# Shaping a minibinder against an SCP2 domain-containing protein

The target is an SCP2 domain-containing protein from an Acidimicrobiia bacterium, and the sequence shown may be just one domain of it.

Target sequence: MVRFLSPEWVAAATDALQSAGVTTDGGPPLVIQQVVEHPDGIRSTYRIRLDADGAEALGGFSGDATVVYRQSYEVASGIAGGELDAHVEFLMGRVVVSGDTKALVGHRAALERLSTALTGLREITDF

Starting binder, 63 residues: SKYANIAYLLVFYFPEDKFEGMGREEIEKELRDYLDEKVPELSEEQKDEIIEYTADVIEELRQ

Here is the predicted structure of the unmutated complex.
Amino acid sequence: MVRFLSPEWVAAATDALQSAGVTTDGGPPLVIQQVVEHPDGIRSTYRIRLDADGAEALGGFSGDATVVYRQSYEVASGIAGGELDAHVEFLMGRVVVSGDTKALVGHRAALERLSTALTGLREITDF
Amino acid sequence: SKYANIAYLLVFYFPEDKFEGMGREEIEKELRDYLDEKVPELSEEQKDEIIEYTADVIEELRQ
């Protein structure tokens, strides 16, 4: 078991993405930044980078991410654990998205495979 | 508006061919039915804004 958002969890996310063979399928590179705010005000940051050759998860913040997702720990853990619907959470404003959201539409198939691969982490994650 | 970013993400979550062949009025009905089901807590004004921006994006992507 690995703690959600820990360096070990980020490494496991990379393993899951690589095992599933997630790529942009020849499309342009994409960087998805996650910013998770904890109740004590501490922020956990990680990003997923994908290109034609593969995908990886990296700890930290990149100023050049394609899109940035911001959410509380409760929301992030609820979505990752399957207790909350990501669609509902962003419609209700509990997930705030900024950046080039139009670029995501062009990567629909790759993002679906990314999401599926990361769902498998749920079984090994301690929330 | 925050709803402009929501519009692109909302289109992303539907099947790619969901709105194929629909006119504007049909698209807006589908979106309202979805919002009424998934987020009944939103006001009618908020839903109207989301629908307007999302339908604009759907029509833009068809061009």
């Amino acid at each position: 078991m690995v703690r959600f958002l820990s360096p070990e969890w980020v490494a496991a996310a990379t393993d899951a993405l690589q095992s599933a063979g997630v790529t942009t399928d020849g499309g342009p590179p994409l960087v998805i930044q996650q910013v998770v705010e904890h109740p004590d005000g501490i922020r956990s940051t990680y990003r997923i980078r994908l290109d034609a050759d593969g995908a990886e998860a990296l700890g930290g913040f990149s100023g050049d991410a394609t899109v940035v997702y911001r959410q509380s720990y409760e929301v992030a853990s609820g979505i990752a654990g399957g207790e909350l619907d990501a669609h509902v959470e962003f419609l209700m404003g509990r997930v705030v998205v900024s950046g080039d959201t139009k670029a995501l539409v062009g990567h629909r198939a790759a993002l679906e495979r990314l999401s599926t691969a990361l769902t498998g982490l749920r079984e090994i994650t301690d929330f | 508006s925050k709803y402009a970013n929501i519009a692109y993400l909302l289109v992303f979550y539907f099947p790619e061919d969901k709105f194929e062949g629909m006119g504007r009025e049909e698209i807006e009905k589908e979106l309202r039915d979805y919002l009424d089901e998934k987020v009944p807590e939103l006001s009618e004004e908020q839903k109207d804004e989301i629908i307007e921006y999302t339908a604009d994006v759907i029509e833009e992507l068809r061009q």

The target's site includes two helical stretches, one bearing H87, V88, F90, L91 and M92, the other T101, K102, L104, V105 and R108. Strand residue V97 and loop residue D85 also belong to it.

All structures and binding outcomes here are computed, not measured. Each variant is made from the working design, the best so far, and compared with it.

## Around the target's H87–M92 helix

What does L10I/V39L do to the starting binder?

Prediction: It is expected to reduce affinity greatly. Binder V39 originally sits in a loop against target V88, L91 and M92, while L10 in helix 1 only grazes target F90 and L91. The variant cannot be placed reliably on the target. Both mutations preserve hydrophobicity, so shape may matter, but neither can be blamed alone.

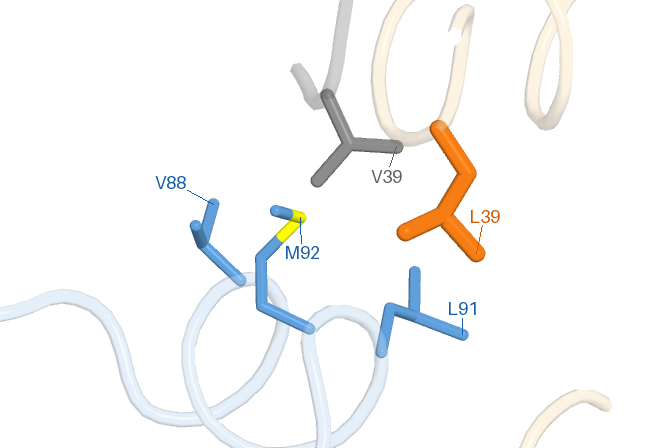
V39L beside target V88, L91 and M92, with the old side chain gray, the new one orange and target residues blue. Throughout, dashed lines are the polar contacts of just the one model drawn; the text goes by what most predictions agree on, which may be fewer bonds.

How does V39R fare?

Prediction: It is a far poorer predicted binder. Arginine loses valine's contacts with target V88, L91 and M92, and the binder shifts, rearranging helix 1's hydrogen bonds and separating its L35 from target L91. A long, charged side chain probably suits this nonpolar patch badly.

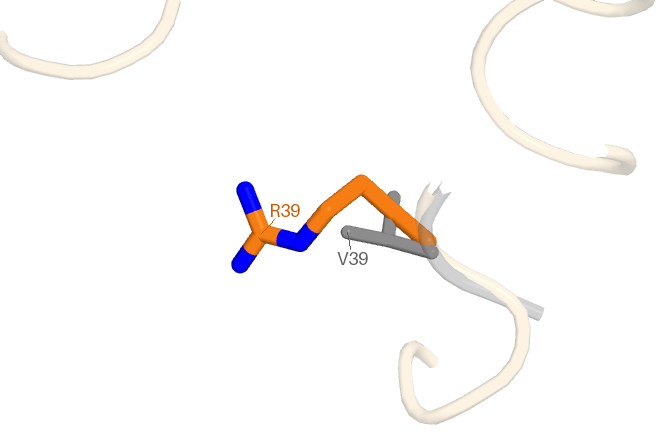
V39R, with the old binder laid onto the new pose.

What follows from L10K/I50F?

Prediction: The pair underperforms badly in silico. Binder K10 gains a hydrogen bond to target H87 and lies against F90 and L91, while F50 in helix 3 keeps isoleucine's contact with target L91. However, binder L35 leaves target L91, and binder K38 loses its salt bridge to target D85. Burying a charge or crowding the patch may outweigh the gains.

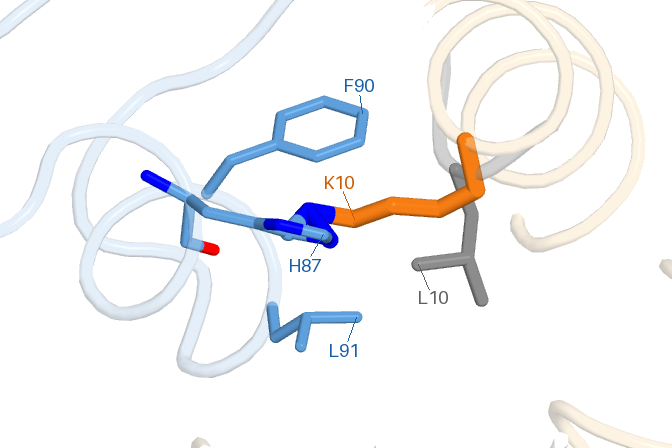
L10K beside target H87, F90 and L91.

## Helix 1 and the rim of the interface

What is the effect of N5Y/F12Q in helix 1?

Prediction: Expected affinity is about unchanged. Binder Y5 still touches target T101 but lacks asparagine's hydrogen bonds to T101 and the V97 backbone. Binder Q12 trades phenylalanine's packing against target R108 and L111 for contact with V105 and a hydrogen bond to the L104 backbone. Losses and gains may cancel, and the pair is not kept.

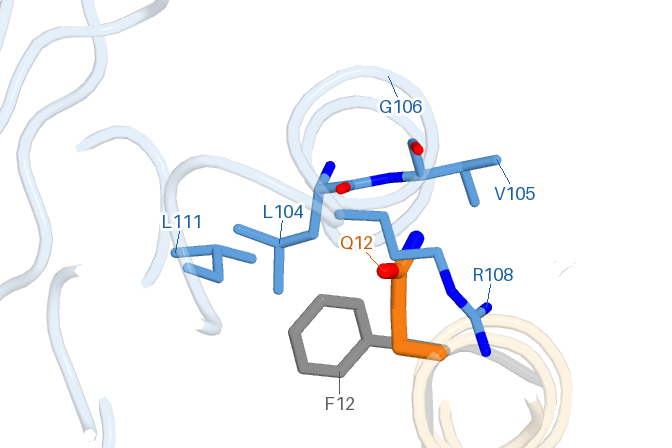
F12Q among target L104, V105, R108 and L111.

How does F12Y compare with the working design?

Prediction: It performs about equally in silico and is not adopted. Tyrosine preserves the ring's contacts with target R108 and L111 and adds V105, while binder K38 loses its salt bridge to target D85. The extra hydroxyl brings no evident net benefit.

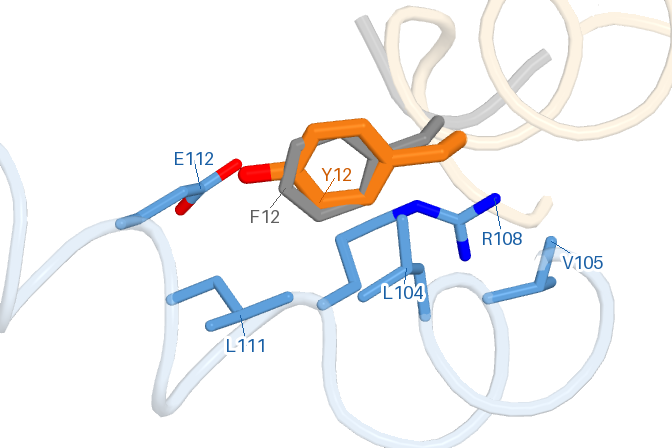
F12Y among target V105, R108 and L111.

What happens with L61K in helix 3?

Prediction: It is expected to reduce affinity. Leucine and lysine both merely brush target V105, so the contacts do not explain the loss.

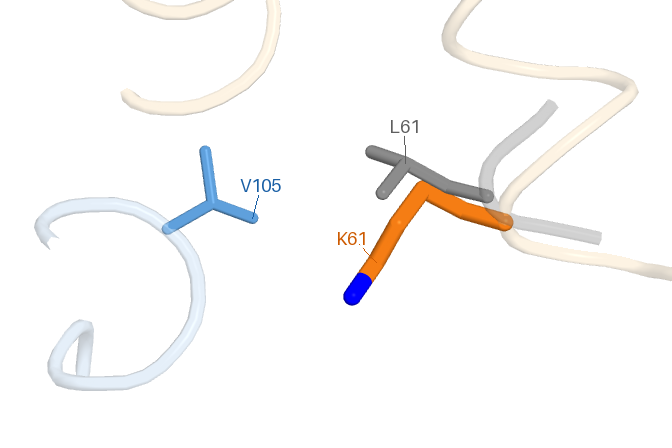
L61K near target V105.

What does the loop mutation E41L do?

Prediction: It underperforms in silico. Glutamate rests against target M92, whereas leucine finds no lasting partner, and binder N5 loses its hydrogen bond to target T101. Placing a hydrophobic residue near methionine does not ensure that they meet.

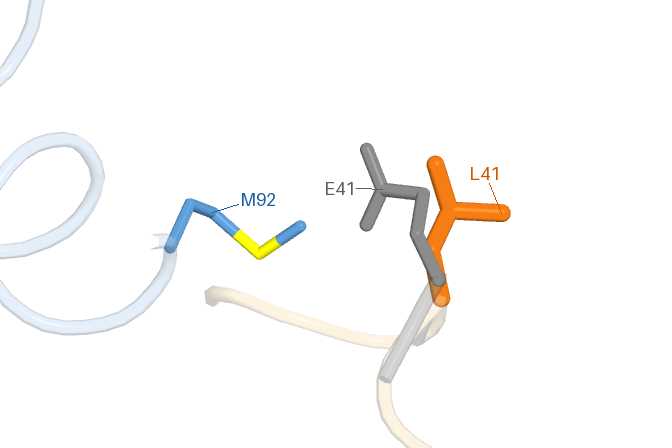
E41L near target M92.

How does I6V in helix 1 fare?

Prediction: It is a comparable predicted binder and is not kept. Valine touches target F90 just as isoleucine does, suggesting that the extra carbon adds little.

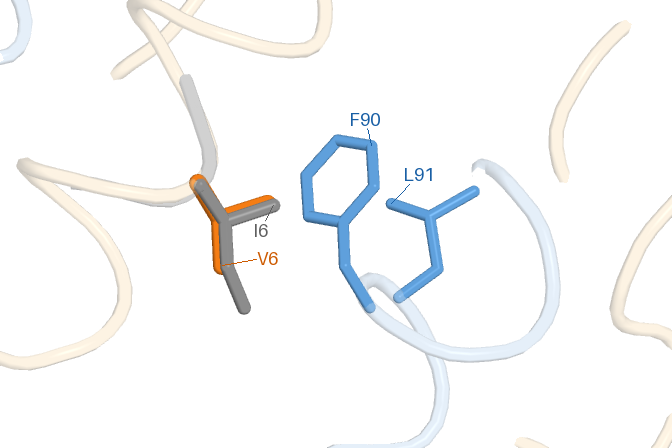
I6V beside target F90 and L91.

What comes of E16P, in the loop after helix 1?

Prediction: Modelled affinity stays about level, and glutamate is retained. Both residues lie against target R108. Since proline is uncharged, a negative charge appears dispensable here.

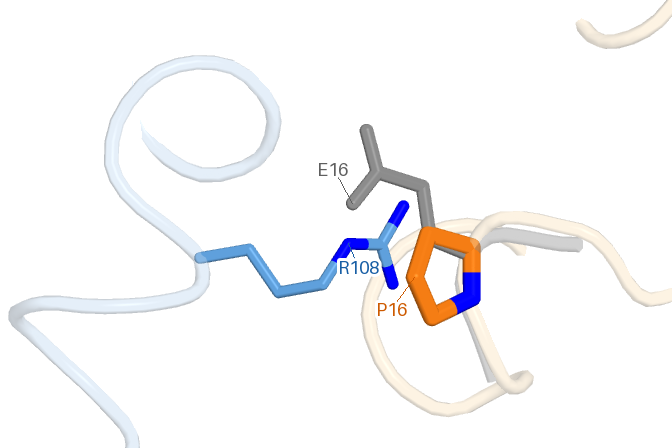
E16P beside target R108.

What about E16Y?

Prediction: It is a poorer predicted binder. Tyrosine only skims target R108, which glutamate and proline both meet more closely. The bulky ring may fit this loop position less well.

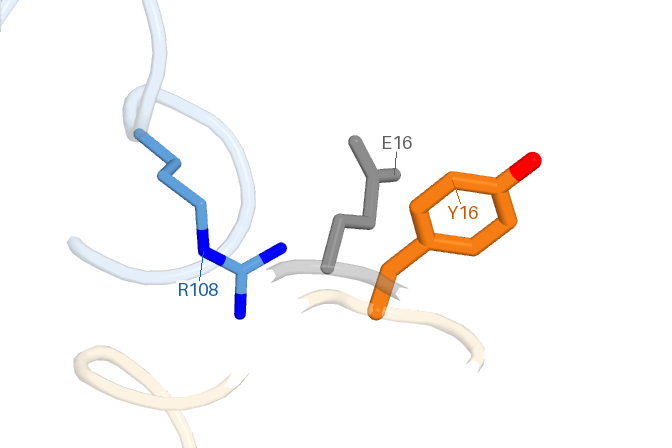
E16Y near target R108.

How does F12L/P15V perform?

Prediction: It roughly matches the working design in silico and is set aside. Binder L12 keeps contact with target R108 and L111 and adds L104, but its backbone no longer hydrogen-bonds to R108. Binder loop position 15 stays at the fringe of target R108 with either residue. An aromatic ring seems unnecessary at position 12.

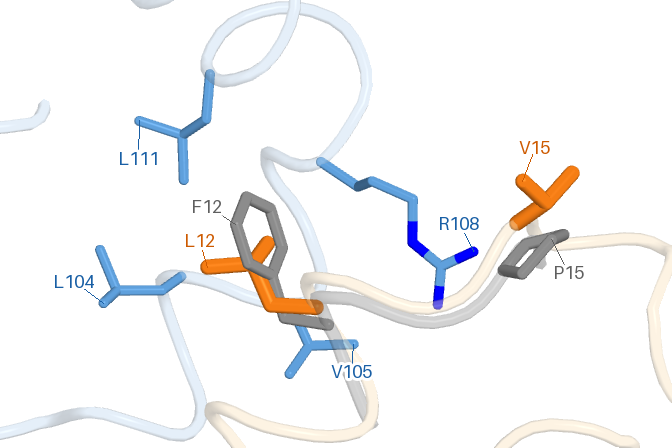
F12L/P15V with target L104, V105, R108 and L111.

## Across both target helices

What is the result of Y8E/L35V?

Prediction: The pair is expected to reduce affinity. In helix 1, binder Y8 leans against target T101 and K102; E8 still touches K102 and hydrogen-bonds to T101 and the K102 backbone. In helix 2, the shorter V35 loses leucine's contact with target L91. The new polar bonds may not repay the lost packing, though the mutations' effects cannot be separated.

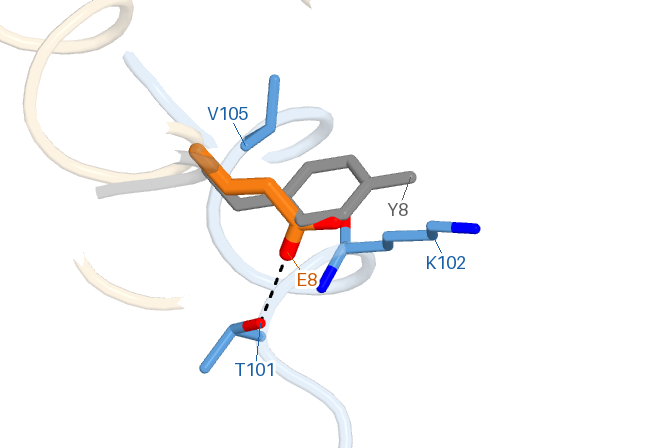
Y8E beside target T101, K102 and V105.

How does L10D/E16S fare?

Prediction: It underperforms by a wide margin in silico, and no dependable binding arrangement emerges. Binder L10 originally lies near target F90 and L91, and binder E16 against target R108. Aspartate may be costly in such nonpolar surroundings, but serine could also contribute.

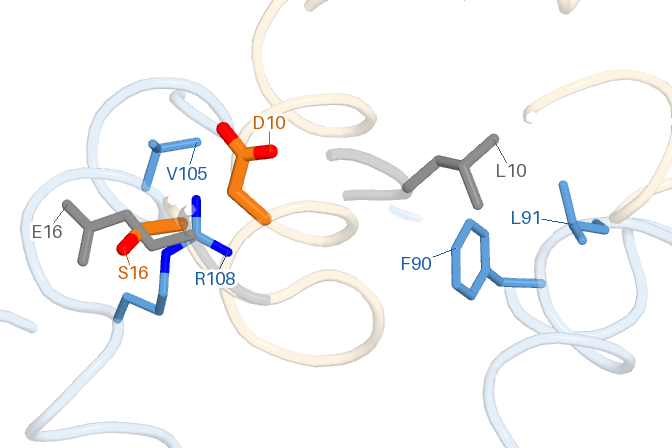
L10D/E16S laid onto the earlier design's pose, with target F90, L91, V105 and R108.

What does Y8F/L42D do?

Prediction: It makes a much poorer predicted binder, whose position on the target is uncertain. Y8F removes only a hydroxyl from the ring facing target T101 and K102. L42D puts a charge where a loop leucine meets target M92, making it the likelier cause on chemical grounds, though it is not tested alone.

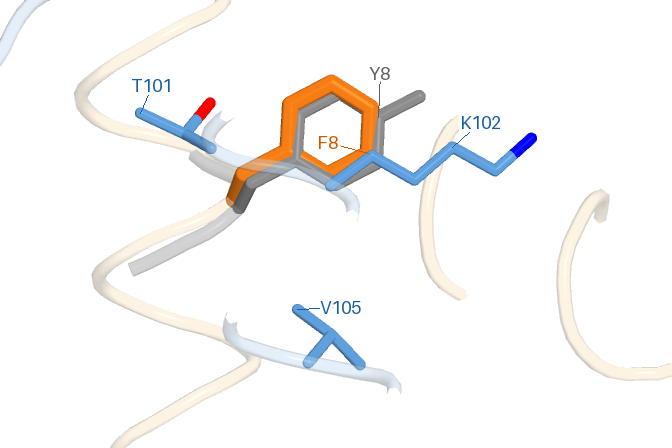
Y8F with target T101, K102 and V105.

## Binder helices 1 and 3 and a neighboring loop

What is the effect of L9M in helix 1?

Prediction: Expected affinity hardly moves, so the starting binder remains the working design. Methionine keeps leucine's contacts with target F90 and V97 and also reaches Y69, T101 and L104. Touching more of the target is not necessarily an advantage, perhaps because a flexible side chain is costly to immobilize.

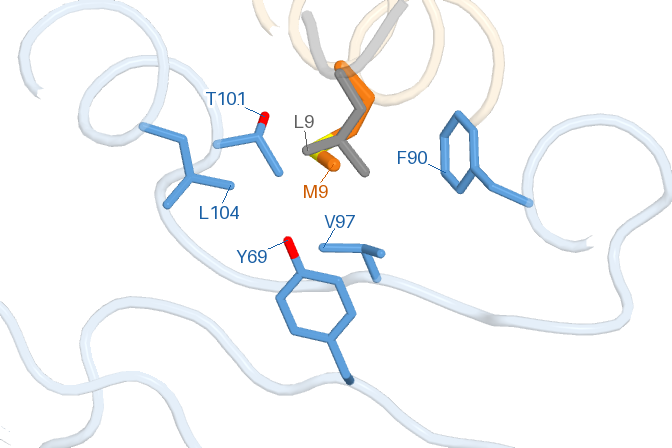
L9M among target Y69, F90, V97, T101 and L104.

What happens with F12A?

Prediction: It is expected to enhance affinity and becomes the working design. Alanine settles against target L104 and V105, replacing phenylalanine's contacts with R108 and L111. Binder L9 now reaches target Y69, binder Y13 hydrogen-bonds to it, and binder L10 meets target H87, although hydrogen bonds to target V97 and R108 are lost. Since variants carrying glutamine, tyrosine or leucine here make no headway, a very small side chain may let helix 1 seat better.

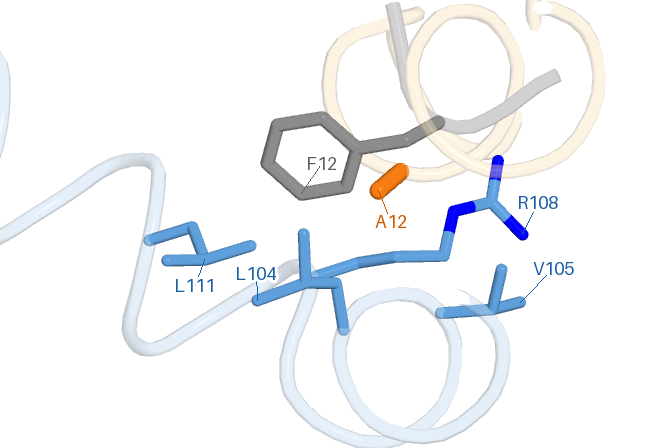
F12A beside target L104, V105, R108 and L111.

With A12 in place, how does L9F fare?

Prediction: It performs about the same in silico and is not kept. Like leucine, phenylalanine touches target Y69, F90 and V97. Gains elsewhere, including a hydrogen bond from the binder's L10 backbone to target H87, may be offset by lost contacts with target D85, L91 and M92.

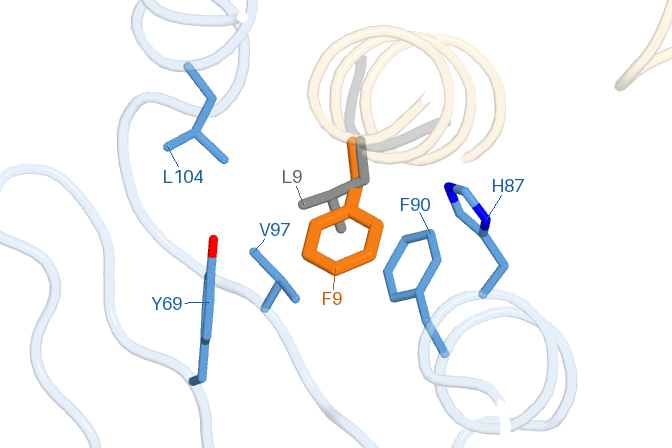
L9F among target Y69, F90 and V97.

What follows from L9V/I58V?

Prediction: The variant is a better predicted binder, and both mutations join the working design. Binder V9 keeps target F90 and V97 and exchanges Y69 for T101. Binder N5 regains its hydrogen bond to the target's V97 backbone, while binder L10 leaves target H87. Position 58 in helix 3 has no persistent target contact before or after, so any effect there is probably indirect. Neither mutation can take sole credit.

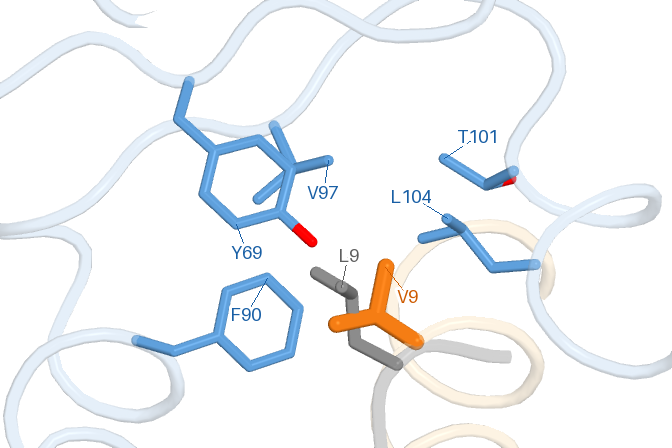
L9V among target Y69, F90, V97 and T101.

How does L42A/Q46R perform?

Prediction: It outperforms the working design in silico and is carried forward. Binder A42 still touches target M92. In helix 3, where Q46 has no stable target partner, R46 lies along target M92 and hydrogen-bonds to the L91 backbone. Elsewhere, the binder's F14 backbone regains its hydrogen bond to target R108, while binder Y13 loses its bond to target Y69. Alanine may make room for arginine, whose long stem and polar tip suit this spot, but the two are only tested together.

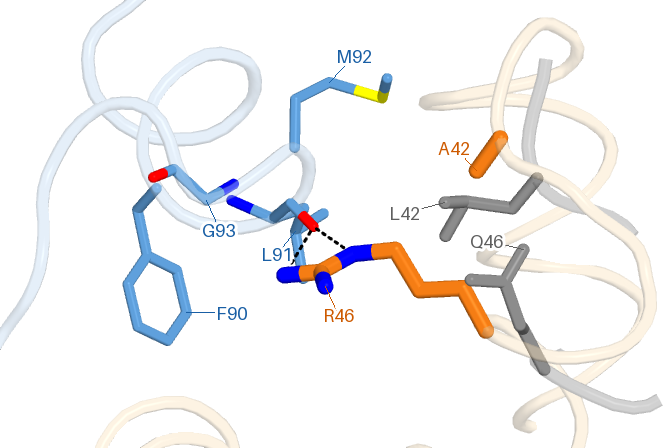
L42A/Q46R beside target F90, L91, M92 and G93.

## The whole interface

The best design overall carries L9V/F12A/L42A/Q46R/I58V. It is a far better predicted binder than the start, and its interface is modelled with confidence.

Final sequence: SKYANIAYVLVAYFPEDKFEGMGREEIEKELRDYLDEKVPEASEERKDEIIEYTADVVEELRQ

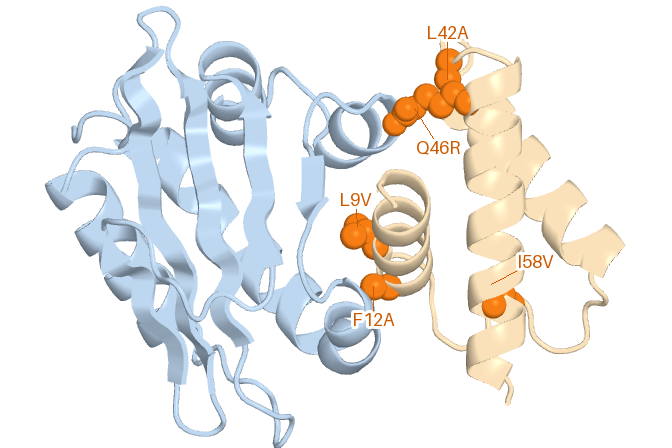
The final complex, with the target pale blue, the binder pale orange and side chains that differ from the start as orange spheres.

The predictions favor nonpolar cover for target V88, F90, L91, M92 and V97, supplied by binder I6, V9, L10, L35 and V39. Valine also serves at position 6, and extra bulk at position 9 brings no gain. They favor a very small residue at binder position 12, facing target L104 and V105, and alanine at 42 paired with arginine at 46 beside target M92. Binder Y8 lays an aromatic ring against target T101 and K102.

Polar contacts frame this surface in the model. Binder K38 and E60 form salt bridges with target D85 and K102, respectively; binder N5 and Y34 hydrogen-bond to target T101 and H87; and the binder's backbone at V11 and F14 holds target R108.

The predictions argue against arginine at binder position 39, tyrosine at 16, leucine at 41 and lysine at 61. More tentatively, because the evidence comes from paired mutations, they disfavor charges at 10, acidic residues at 8 or 42, shortening L35, and reshaping L10 and V39 together. Overall, they favor side chains that fit their space over those that simply touch more of the target.